Design review of a nanobody against calpastatin

Target, calpastatin from Hymenobacter lapidarius (possibly a single domain): MGTTNNMQRFVDAQASSYQTALSEIKNGKKRSHWMWYIFPQIQGLGLSETARFYALADVREAAAYLAHPVLGSRLLEISRALLRLESADARHILGSPDDLKLKSSMTLFALVGTDPVFQQVLNKFYQGSPDDKTLRIVAAQ

Starting nanobody, numbered sequentially along the chain: QVQLVESGGGLVQAGGSLRLSCAASGSISAAYLMGWYRQAPGKQRELVAAIMSSGKTYYADSVKGRFTLSRDNAKNTVYLQMNSLKPEDTAVYYCNVTNLNTYWGQGTQVTVSS

A model of the two together, with the target as the first chain:
């Protein structure tokens, strides 16, 4: 399973973009393009080449992403930044369809992670409802 | 290696109830996701009800308020209580448990007559 080598694509994309993404989230509005590799989704949701390139293949890769010392720490940090916002309006903060990408990403990491932050994001922005497409894909693997 | 065995399916009249059981050969307390799917003839398999590792439950809109998922970790068993059954609930029902691997039961037929 080549999960460690696959993590480099996220490290590379985030090297120049993570601090921008974090700053935009802290200021309550996404203004640039980083959703695919800051809030990764399970494979099978997006059709574009970019979506497929940054998709996580399965729950094993999602667990490896979260265990990665840089990527996991960043995901926790930016997810906590979302919780500190006064606004609970994901569509206003992220726009469409990135609000739906956040829902799918937080559903995936709530499944494989032990930190409550991911479910807390779902609670704040989505009334605790998970992304059913993500659940179906995970179960089918 | 977890084996899942479903039971409790059958023929029931509309408005009736059934309780499905899914007995696992090993512990289900560490599963990321466990629940029930169904597949009607000529249709794709659909998620009916699931429980996540966080304890949060999900129900498809078509079954909300009528179906209840529960589990008994001491017995390694997952249950689906199905009330107010409708003909459109007719399907083969499959138990699913997902950790780092995905496990499926053999399926149990539920038939709801009008």
């Amino acid at each position: 399973m080549g999960t460690t080598n696959n993590m480099q694509r996220f490290v590379d994309a985030q090297a120049s973009s993570y601090q921008t993404a974090l700053s935009e989230i802290k200021n309550g509005k996404k203004r640039s393009h980083w959703m695919w590799y800051i809030f990764p989704q399970i494979q099978g949701l997006g059709l574009s080449e970019t979506a497929r390139f940054y998709a996580l293949a399965d729950v094993r890769e999602a667990a490896a992403y979260l265990a990665h010392p840089v990527l996991g720490s960043r995901l926790l940090e930016i997810s906590r930044a979302l919780l500190r916002l006064e606004s609970a309006d994901a569509r206003h903060i992220l726009g469409s369809p990135d609000d739906l990408k956040l829902k799918s990403s937080m559903t995936l990491f709530a499944l494989v992670g032990t930190d409550p932050v991911f479910q807390q994001v779902l609670n704040k922005f989505y009334q605790g409802s998970p992304d059913d497409k993500t659940l179906r894909i995970v179960a089918a693997q | 290696q977890v084996q899942l065995v479903e039971s409790g399916g059958g023929l029931v009249q509309a408005g009736g109830s059934l309780r499905l059981s899914c007995a696992a050969s090993g512990s289900i307390s560490a599963a990321y996701l466990m629940g029930w799917y169904r597949q009607a003839p000529g249709k794709q398999r659909e998620l009916v009800a699931a429980i996540m590792s966080s304890g949060k439950t999900y129900y498809a809109d078509s079954v909300k308020g009528r179906f209840t998922l529960s589990r008994d970790n001491a017995k390694n068993t997952v249950y689906l209580q199905m009330n107010s059954l409708k003909p459109e609930d007719t399907a083969v029902y499959y138990c699913n448990v997902t950790n780092l691997n995905t496990y499926w039961g053999q399926g149990t037929q539920v038939t709801v007559s009008s």

Every structure described here, and every gain, loss or tie, is computed rather than measured.

Trial 1. The Asn101→Ile/Thr102→Arg variant is predicted to have lower affinity than the starting design, which remains the parent. In the binder's CDR3, Asn101 hydrogen-bonds to target Arg60 and Thr102 to the backbone of target Gln141. The variant cannot be placed reliably, so its contacts are unknown, but isoleucine has no side-chain group to make the first bond, and arginine may be too long for the second.

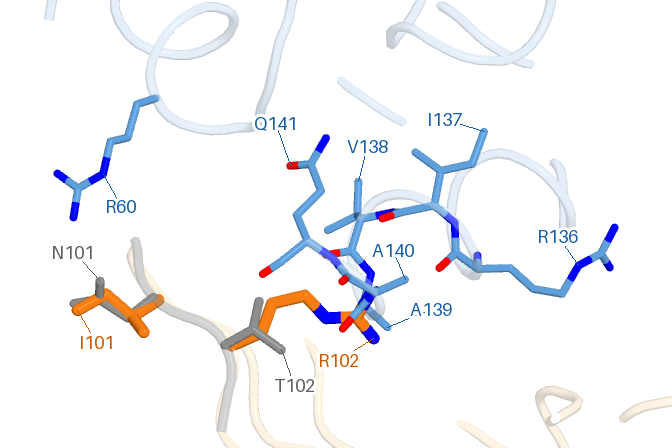
Asn101→Ile/Thr102→Arg overlaid on the parent's pose near target Arg60 and Gln141, with old side chains gray, new ones orange and target residues blue. These views use one predicted model apiece and draw its polar contacts as dashes; the text counts only contacts that most of the models share.

Trial 2. With Ser54→Asp/Asn96→Asp in place, predicted binding falls, and the parent is kept. Ser54 in CDR2 hydrogen-bonds to target Gln119, while Asn96 in CDR3 only grazes target Ala139. No dependable complex emerges for the variant. Both substitutions bring negative charge toward uncharged partners, which may offer too little in return for the water a carboxylate must shed.

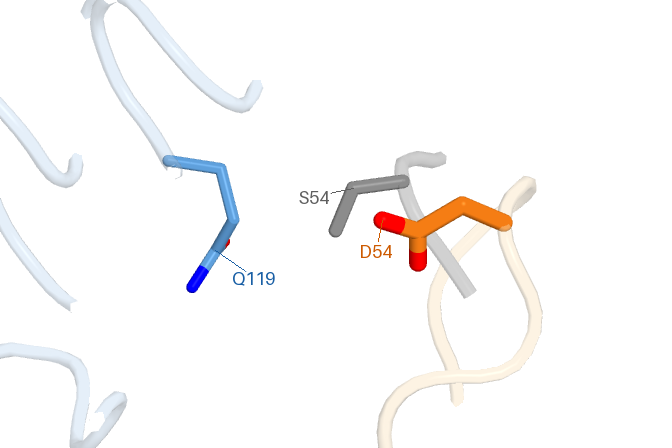
Ser54→Asp overlaid on the parent's pose beside target Gln119.

Trial 3. Under Tyr32→Phe/Ser54→Pro, the interface is expected to weaken, so neither substitution is retained. Tyr32 in CDR1 rests against target Val59, Leu111 and Val112, and phenylalanine keeps its ring. Proline removes the Ser54 hydroxyl beside target Gln119 and constrains the CDR2 backbone. With the variant's pose uncertain, the two effects cannot be separated.

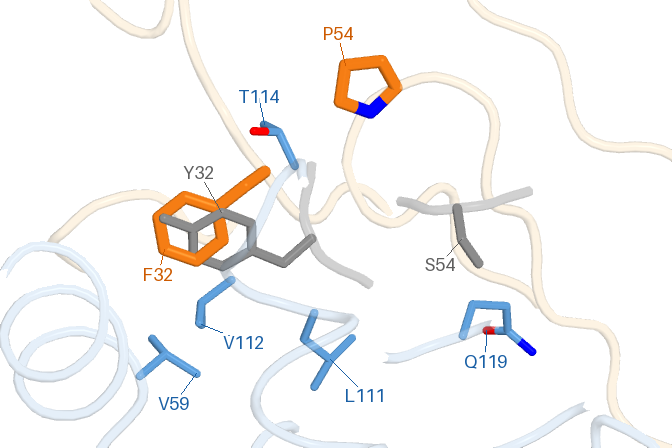
Tyr32→Phe/Ser54→Pro with target Val59, Leu111, Val112 and Gln119.

Trial 4. Computationally, the binder carrying Thr57→Leu binds more favorably than the parent and takes its place. Neither threonine nor leucine at this CDR2 position makes a lasting contact with the target, so the contacts do not explain the gain. An indirect effect on the loop is possible.

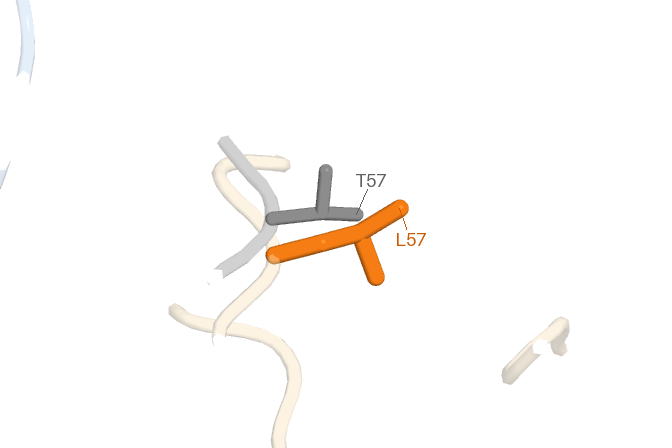
Thr57→Leu, with no target residue close enough to be drawn.

Trial 5. The Tyr32→Leu/Thr102→Ser variant shows a large predicted gain in affinity and becomes the parent. Leu32 still meets target Val59, though here it lacks the tyrosine's contacts with Leu111 and Val112. Ser102 shifts the hydrogen bond from the backbone of target Gln141 to that of Ala139, while resting against Gln141. Binder Trp104 also gains contact with Ala139. The smaller side chains may let the binder settle more closely, but neither can be credited alone.

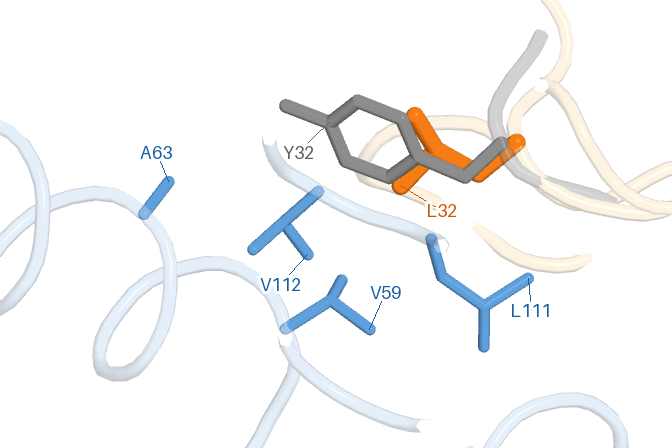
Tyr32→Leu with target Val59, Ala63, Leu111 and Val112.

Trial 6. With Leu100→Glu/Ser102→Arg in place, predicted binding falls sharply, and the parent stands. Leu100 in CDR3 lies against target Arg60 and hydrogen-bonds to it through its own backbone. Glutamate could in principle pair with that arginine, but the variant yields no trustworthy pose. One possibility is that Arg102 cannot fit where serine reaches the backbone of target Ala139.

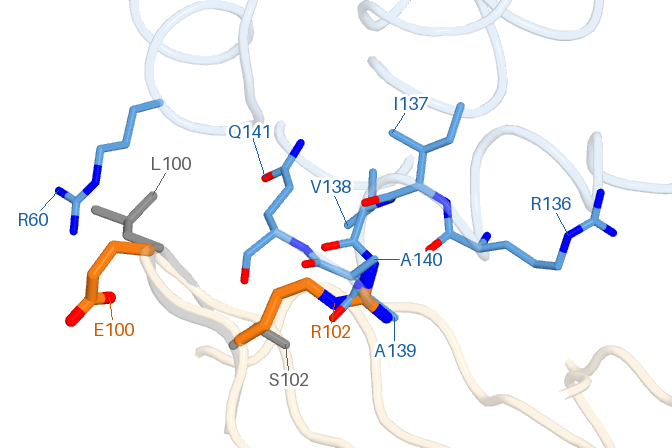
Leu100→Glu/Ser102→Arg overlaid on the parent's pose near target Arg60, Ala139 and Gln141.

Trial 7. Under Asn101→His/Ser102→Leu, the modelled interface becomes much weaker, and the pair is dropped. The parent's Asn101 bonds to target Arg60 and its Ser102 to the backbone of target Ala139. Where the new side chains sit is unresolved, but leucine has no hydroxyl to offer, and histidine may not reproduce the hydrogen-bond geometry of asparagine.

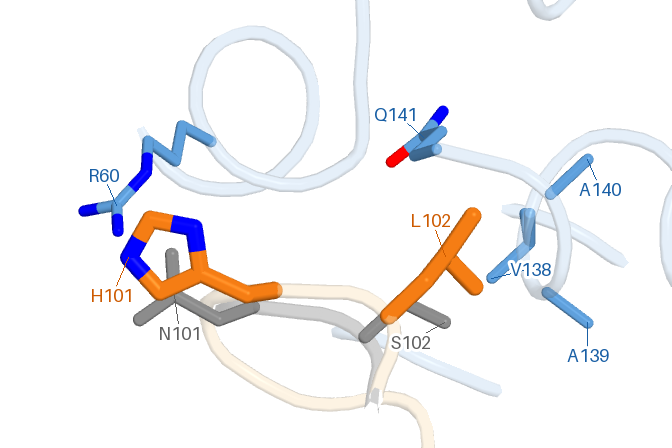
Asn101→His/Ser102→Leu overlaid on the parent's pose near target Arg60, Ala139 and Gln141.

Trial 8. Computationally, the binder carrying Ser53→Thr/Leu100→Ala binds far less favorably than the parent, which is retained. Ser53 in CDR2 hydrogen-bonds to the backbone of target Ala110 and Leu111, a close approach that threonine's extra methyl group may crowd. Alanine offers less surface to target Arg60 than leucine does. Both readings are inferences, since the variant has no reliable placement.

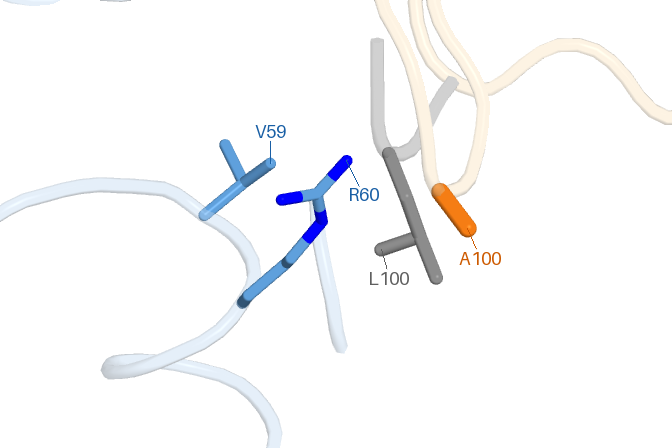
Leu100→Ala with target Val59 and Arg60.

Trial 9. The Leu32→Pro/Leu100→Ser variant suffers a large predicted loss of affinity and is set aside. The parent's two leucines cover adjacent target residues, Val59 and Arg60. The new complex is too uncertain to inspect, but removing both may strip this patch of its nonpolar cover, and proline may also distort CDR1.

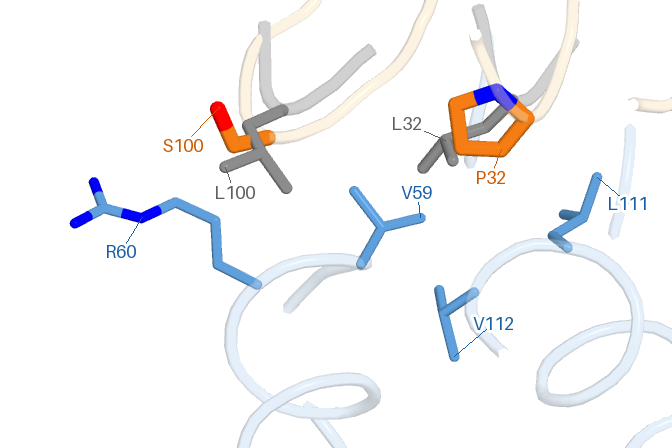
Leu32→Pro/Leu100→Ser with target Val59, Arg60, Leu111 and Val112.

Trial 10. With Thr98→Met/Leu100→Asp in place, computed binding drops steeply, leaving the parent unchanged. Thr98 in CDR3 only brushes target Val138 and Ala139, and Leu100 leans on target Arg60. No convincing pose shows methionine adding contact or aspartate forming a salt bridge. As in trial 6, an acid beside Arg60 is not enough to make the pair favorable.

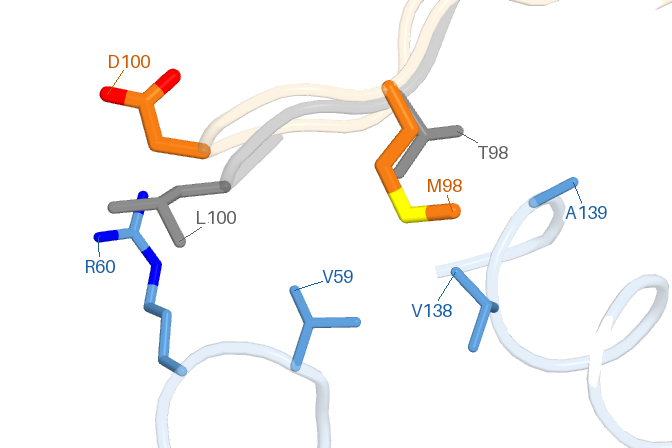
Thr98→Met/Leu100→Asp overlaid on the parent's pose near target Val59, Arg60, Val138 and Ala139.

Trial 11. Under Leu32→Phe/Ser53→Asp, the interface is predicted to weaken greatly, and the parent stays. Phenylalanine returns an aromatic ring to the position facing target Val59. Aspartate, unlike serine, cannot normally donate a side-chain hydrogen bond, so it may suit the backbone of target Ala110 and Leu111 poorly. The variant's own contacts cannot be established.

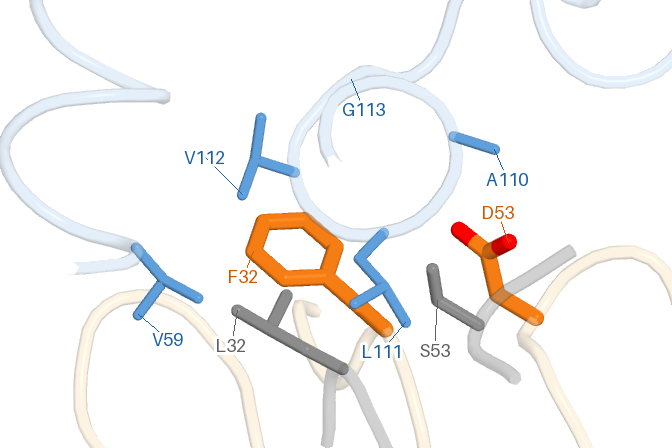
Leu32→Phe/Ser53→Asp with target Val59, Ala110, Leu111 and Val112.

Trial 12. Computationally, the binder carrying Asn96→Trp/Asn101→Glu binds much worse than the parent and goes no further. In this parent, Asn96 already sits against target Ala139, so there may be little room for an indole ring. Glutamate might replace the bond from Asn101 to target Arg60 with a charge pair, but there is no credible pose in which to check.

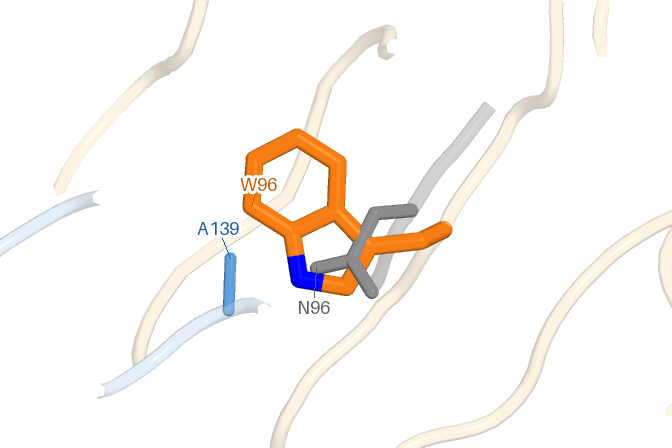
Asn96→Trp beside target Ala139.

Trial 13. The Tyr58→Phe/Asn101→Val variant has far lower predicted affinity and is not kept. Phe58 in CDR2 preserves the tyrosine's contacts with target Pro130 and Asp132 but loses Leu135. Val101 gives up the hydrogen bond to target Arg60 and finds no steady partner. Elsewhere, binder Leu47 parts from target Arg136, binder Ser53 loses its bond to Ala110, and binder Leu100 no longer packs against Arg60. Such scattered losses suggest that the whole binder sits less snugly.

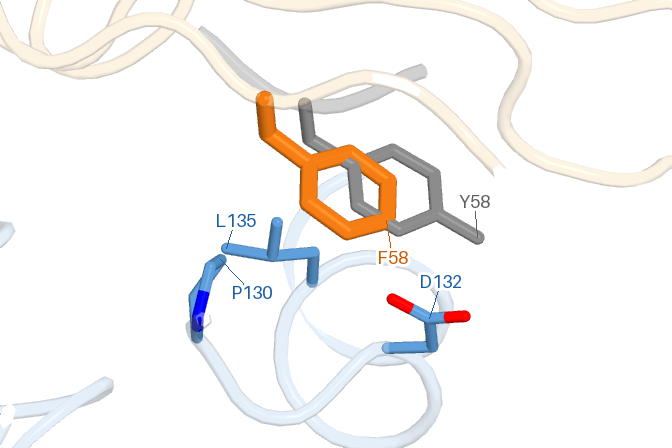
Tyr58→Phe with target Pro130, Asp132 and Leu135.

Trial 14. With Lys56→Gly/Leu100→Tyr in place, predicted binding rises sharply, giving a new parent. Tyr100 keeps the backbone hydrogen bond and packing with target Arg60 and extends onto Val59 and Ala63 along the same helix. In CDR2, Lys56 lies against target Gln119 and Gly128, whereas glycine only skims Gln119. Binder Ser54 gains packing against target Ala110 and Gln119, although binder Trp104 loses a hydrogen bond to the Ala139 backbone. Wider coverage of the helix and a less crowded CDR2 could both contribute.

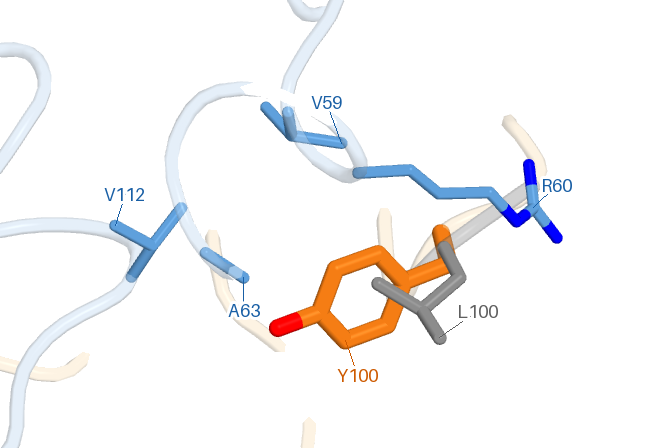
Leu100→Tyr with target Val59, Arg60, Ala63 and Val112.

Trial 15. Under Ala50→Ile, the interface is expected to become weaker, so alanine stays. Ala50 in CDR2 scarcely reaches target Leu135, while isoleucine packs against it, and binder Met52 adds contacts with target Thr107 and Ala110. These gains do not explain the loss. The branched side chain may strain its surroundings within the binder.

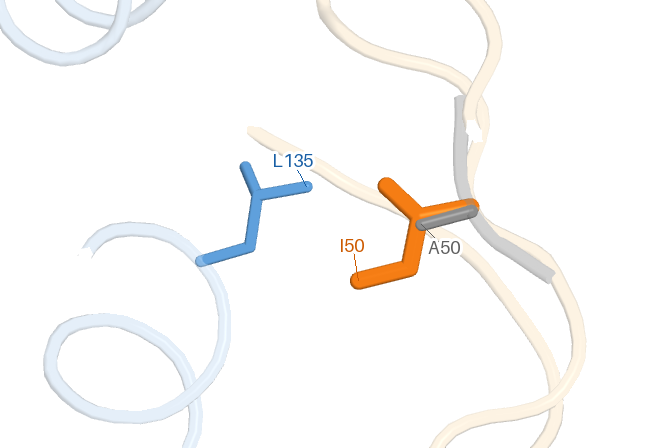
Ala50→Ile beside target Leu135.

Trial 16. Computationally, the binder carrying Tyr100→Asn binds comparably to the parent, which keeps its tyrosine. Asparagine trades the packing against target Val59, Arg60 and Ala63, and the backbone hydrogen bond, for glancing contact with Arg60 and Gln141. Binder Leu32 also loses target Val112, and binder Ser53 its bond to Ala110. The contacts do not account for the tie, which suggests that the ring is dispensable here and that Gly56 may matter to the gain in trial 14.

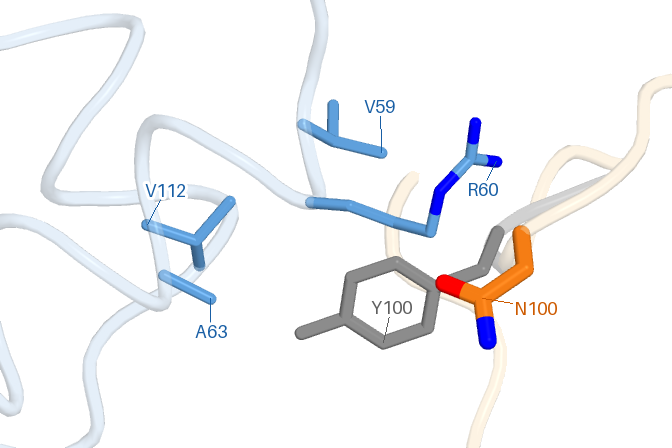
Tyr100→Asn with target Val59, Arg60, Ala63 and Val112.

Trial 17. The Ser54→Val variant is predicted to lose affinity, and serine is retained. Valine still touches target Gln119 but lacks serine's hydrogen bond to it and the packing against Ala110. Binder Ser53 loses both bonds to the target backbone, and binder Leu32 loses target Val112, although binder Met52 gains Ala110. A small polar residue at position 54 probably helps seat this turn of CDR2.

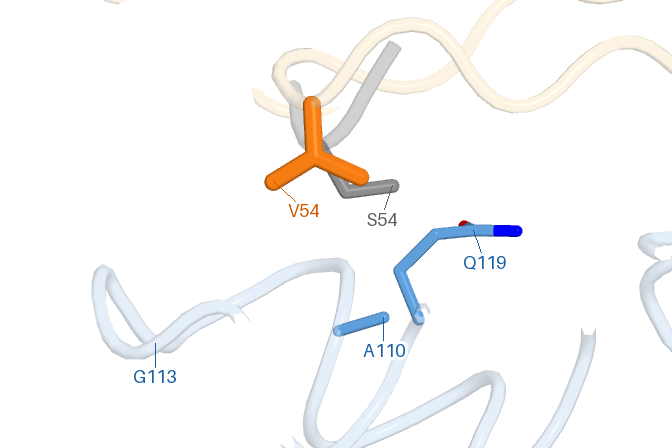
Ser54→Val with target Ala110, Gly113 and Gln119.

The best design overall comes from trial 14 and carries Tyr32→Leu/Lys56→Gly/Thr57→Leu/Leu100→Tyr/Thr102→Ser. It is predicted to bind far better than the starting nanobody, and its interface is modelled with confidence.

Final sequence: QVQLVESGGGLVQAGGSLRLSCAASGSISAALLMGWYRQAPGKQRELVAAIMSSGGLYYADSVKGRFTLSRDNAKNTVYLQMNSLKPEDTAVYYCNVTNYNSYWGQGTQVTVSS

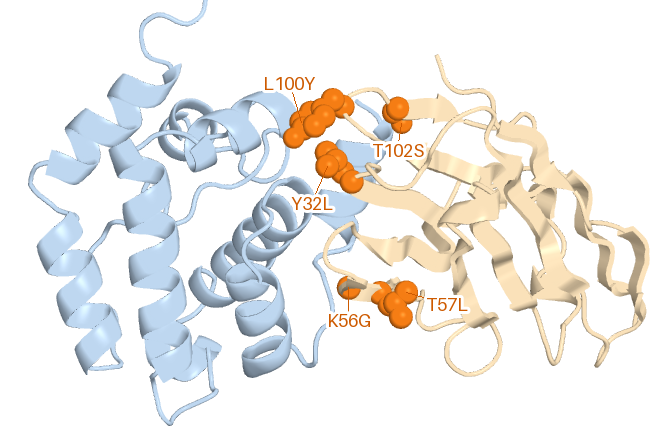
The final complex, with the target pale blue, the binder pale orange and side chains that differ from the start as orange spheres.

Against this target, the predictions favor a largely nonpolar binding face supported by small hydrogen-bonding side chains. Binder Leu33, Leu47, Met52 and Tyr58 surround target Leu135 and between them reach Leu111, Pro130, Asp132, Arg136 and Val138. Framework Tyr37 and Trp104 cover target Ala139, and binder Leu32 meets target Val59 and Val112. Serine is favored at binder positions 53, 54 and 102, bonding respectively to the target's Ala110 and Leu111 backbone, to Gln119 and to the Ala139 backbone. Of these serines, only Ser54 is tested alone.

The predictions also favor leucine at binder position 57, despite its lack of steady contact, and possibly glycine at 56. With that glycine present, position 100 accepts either tyrosine, which covers target Val59, Arg60 and Ala63, or asparagine. They disfavor isoleucine at 50 and valine at 54. Every variant that introduces a charged residue or a proline, or replaces binder Asn101, also fares worse, so these changes are best avoided at first, bearing in mind that each is seen only alongside a second substitution.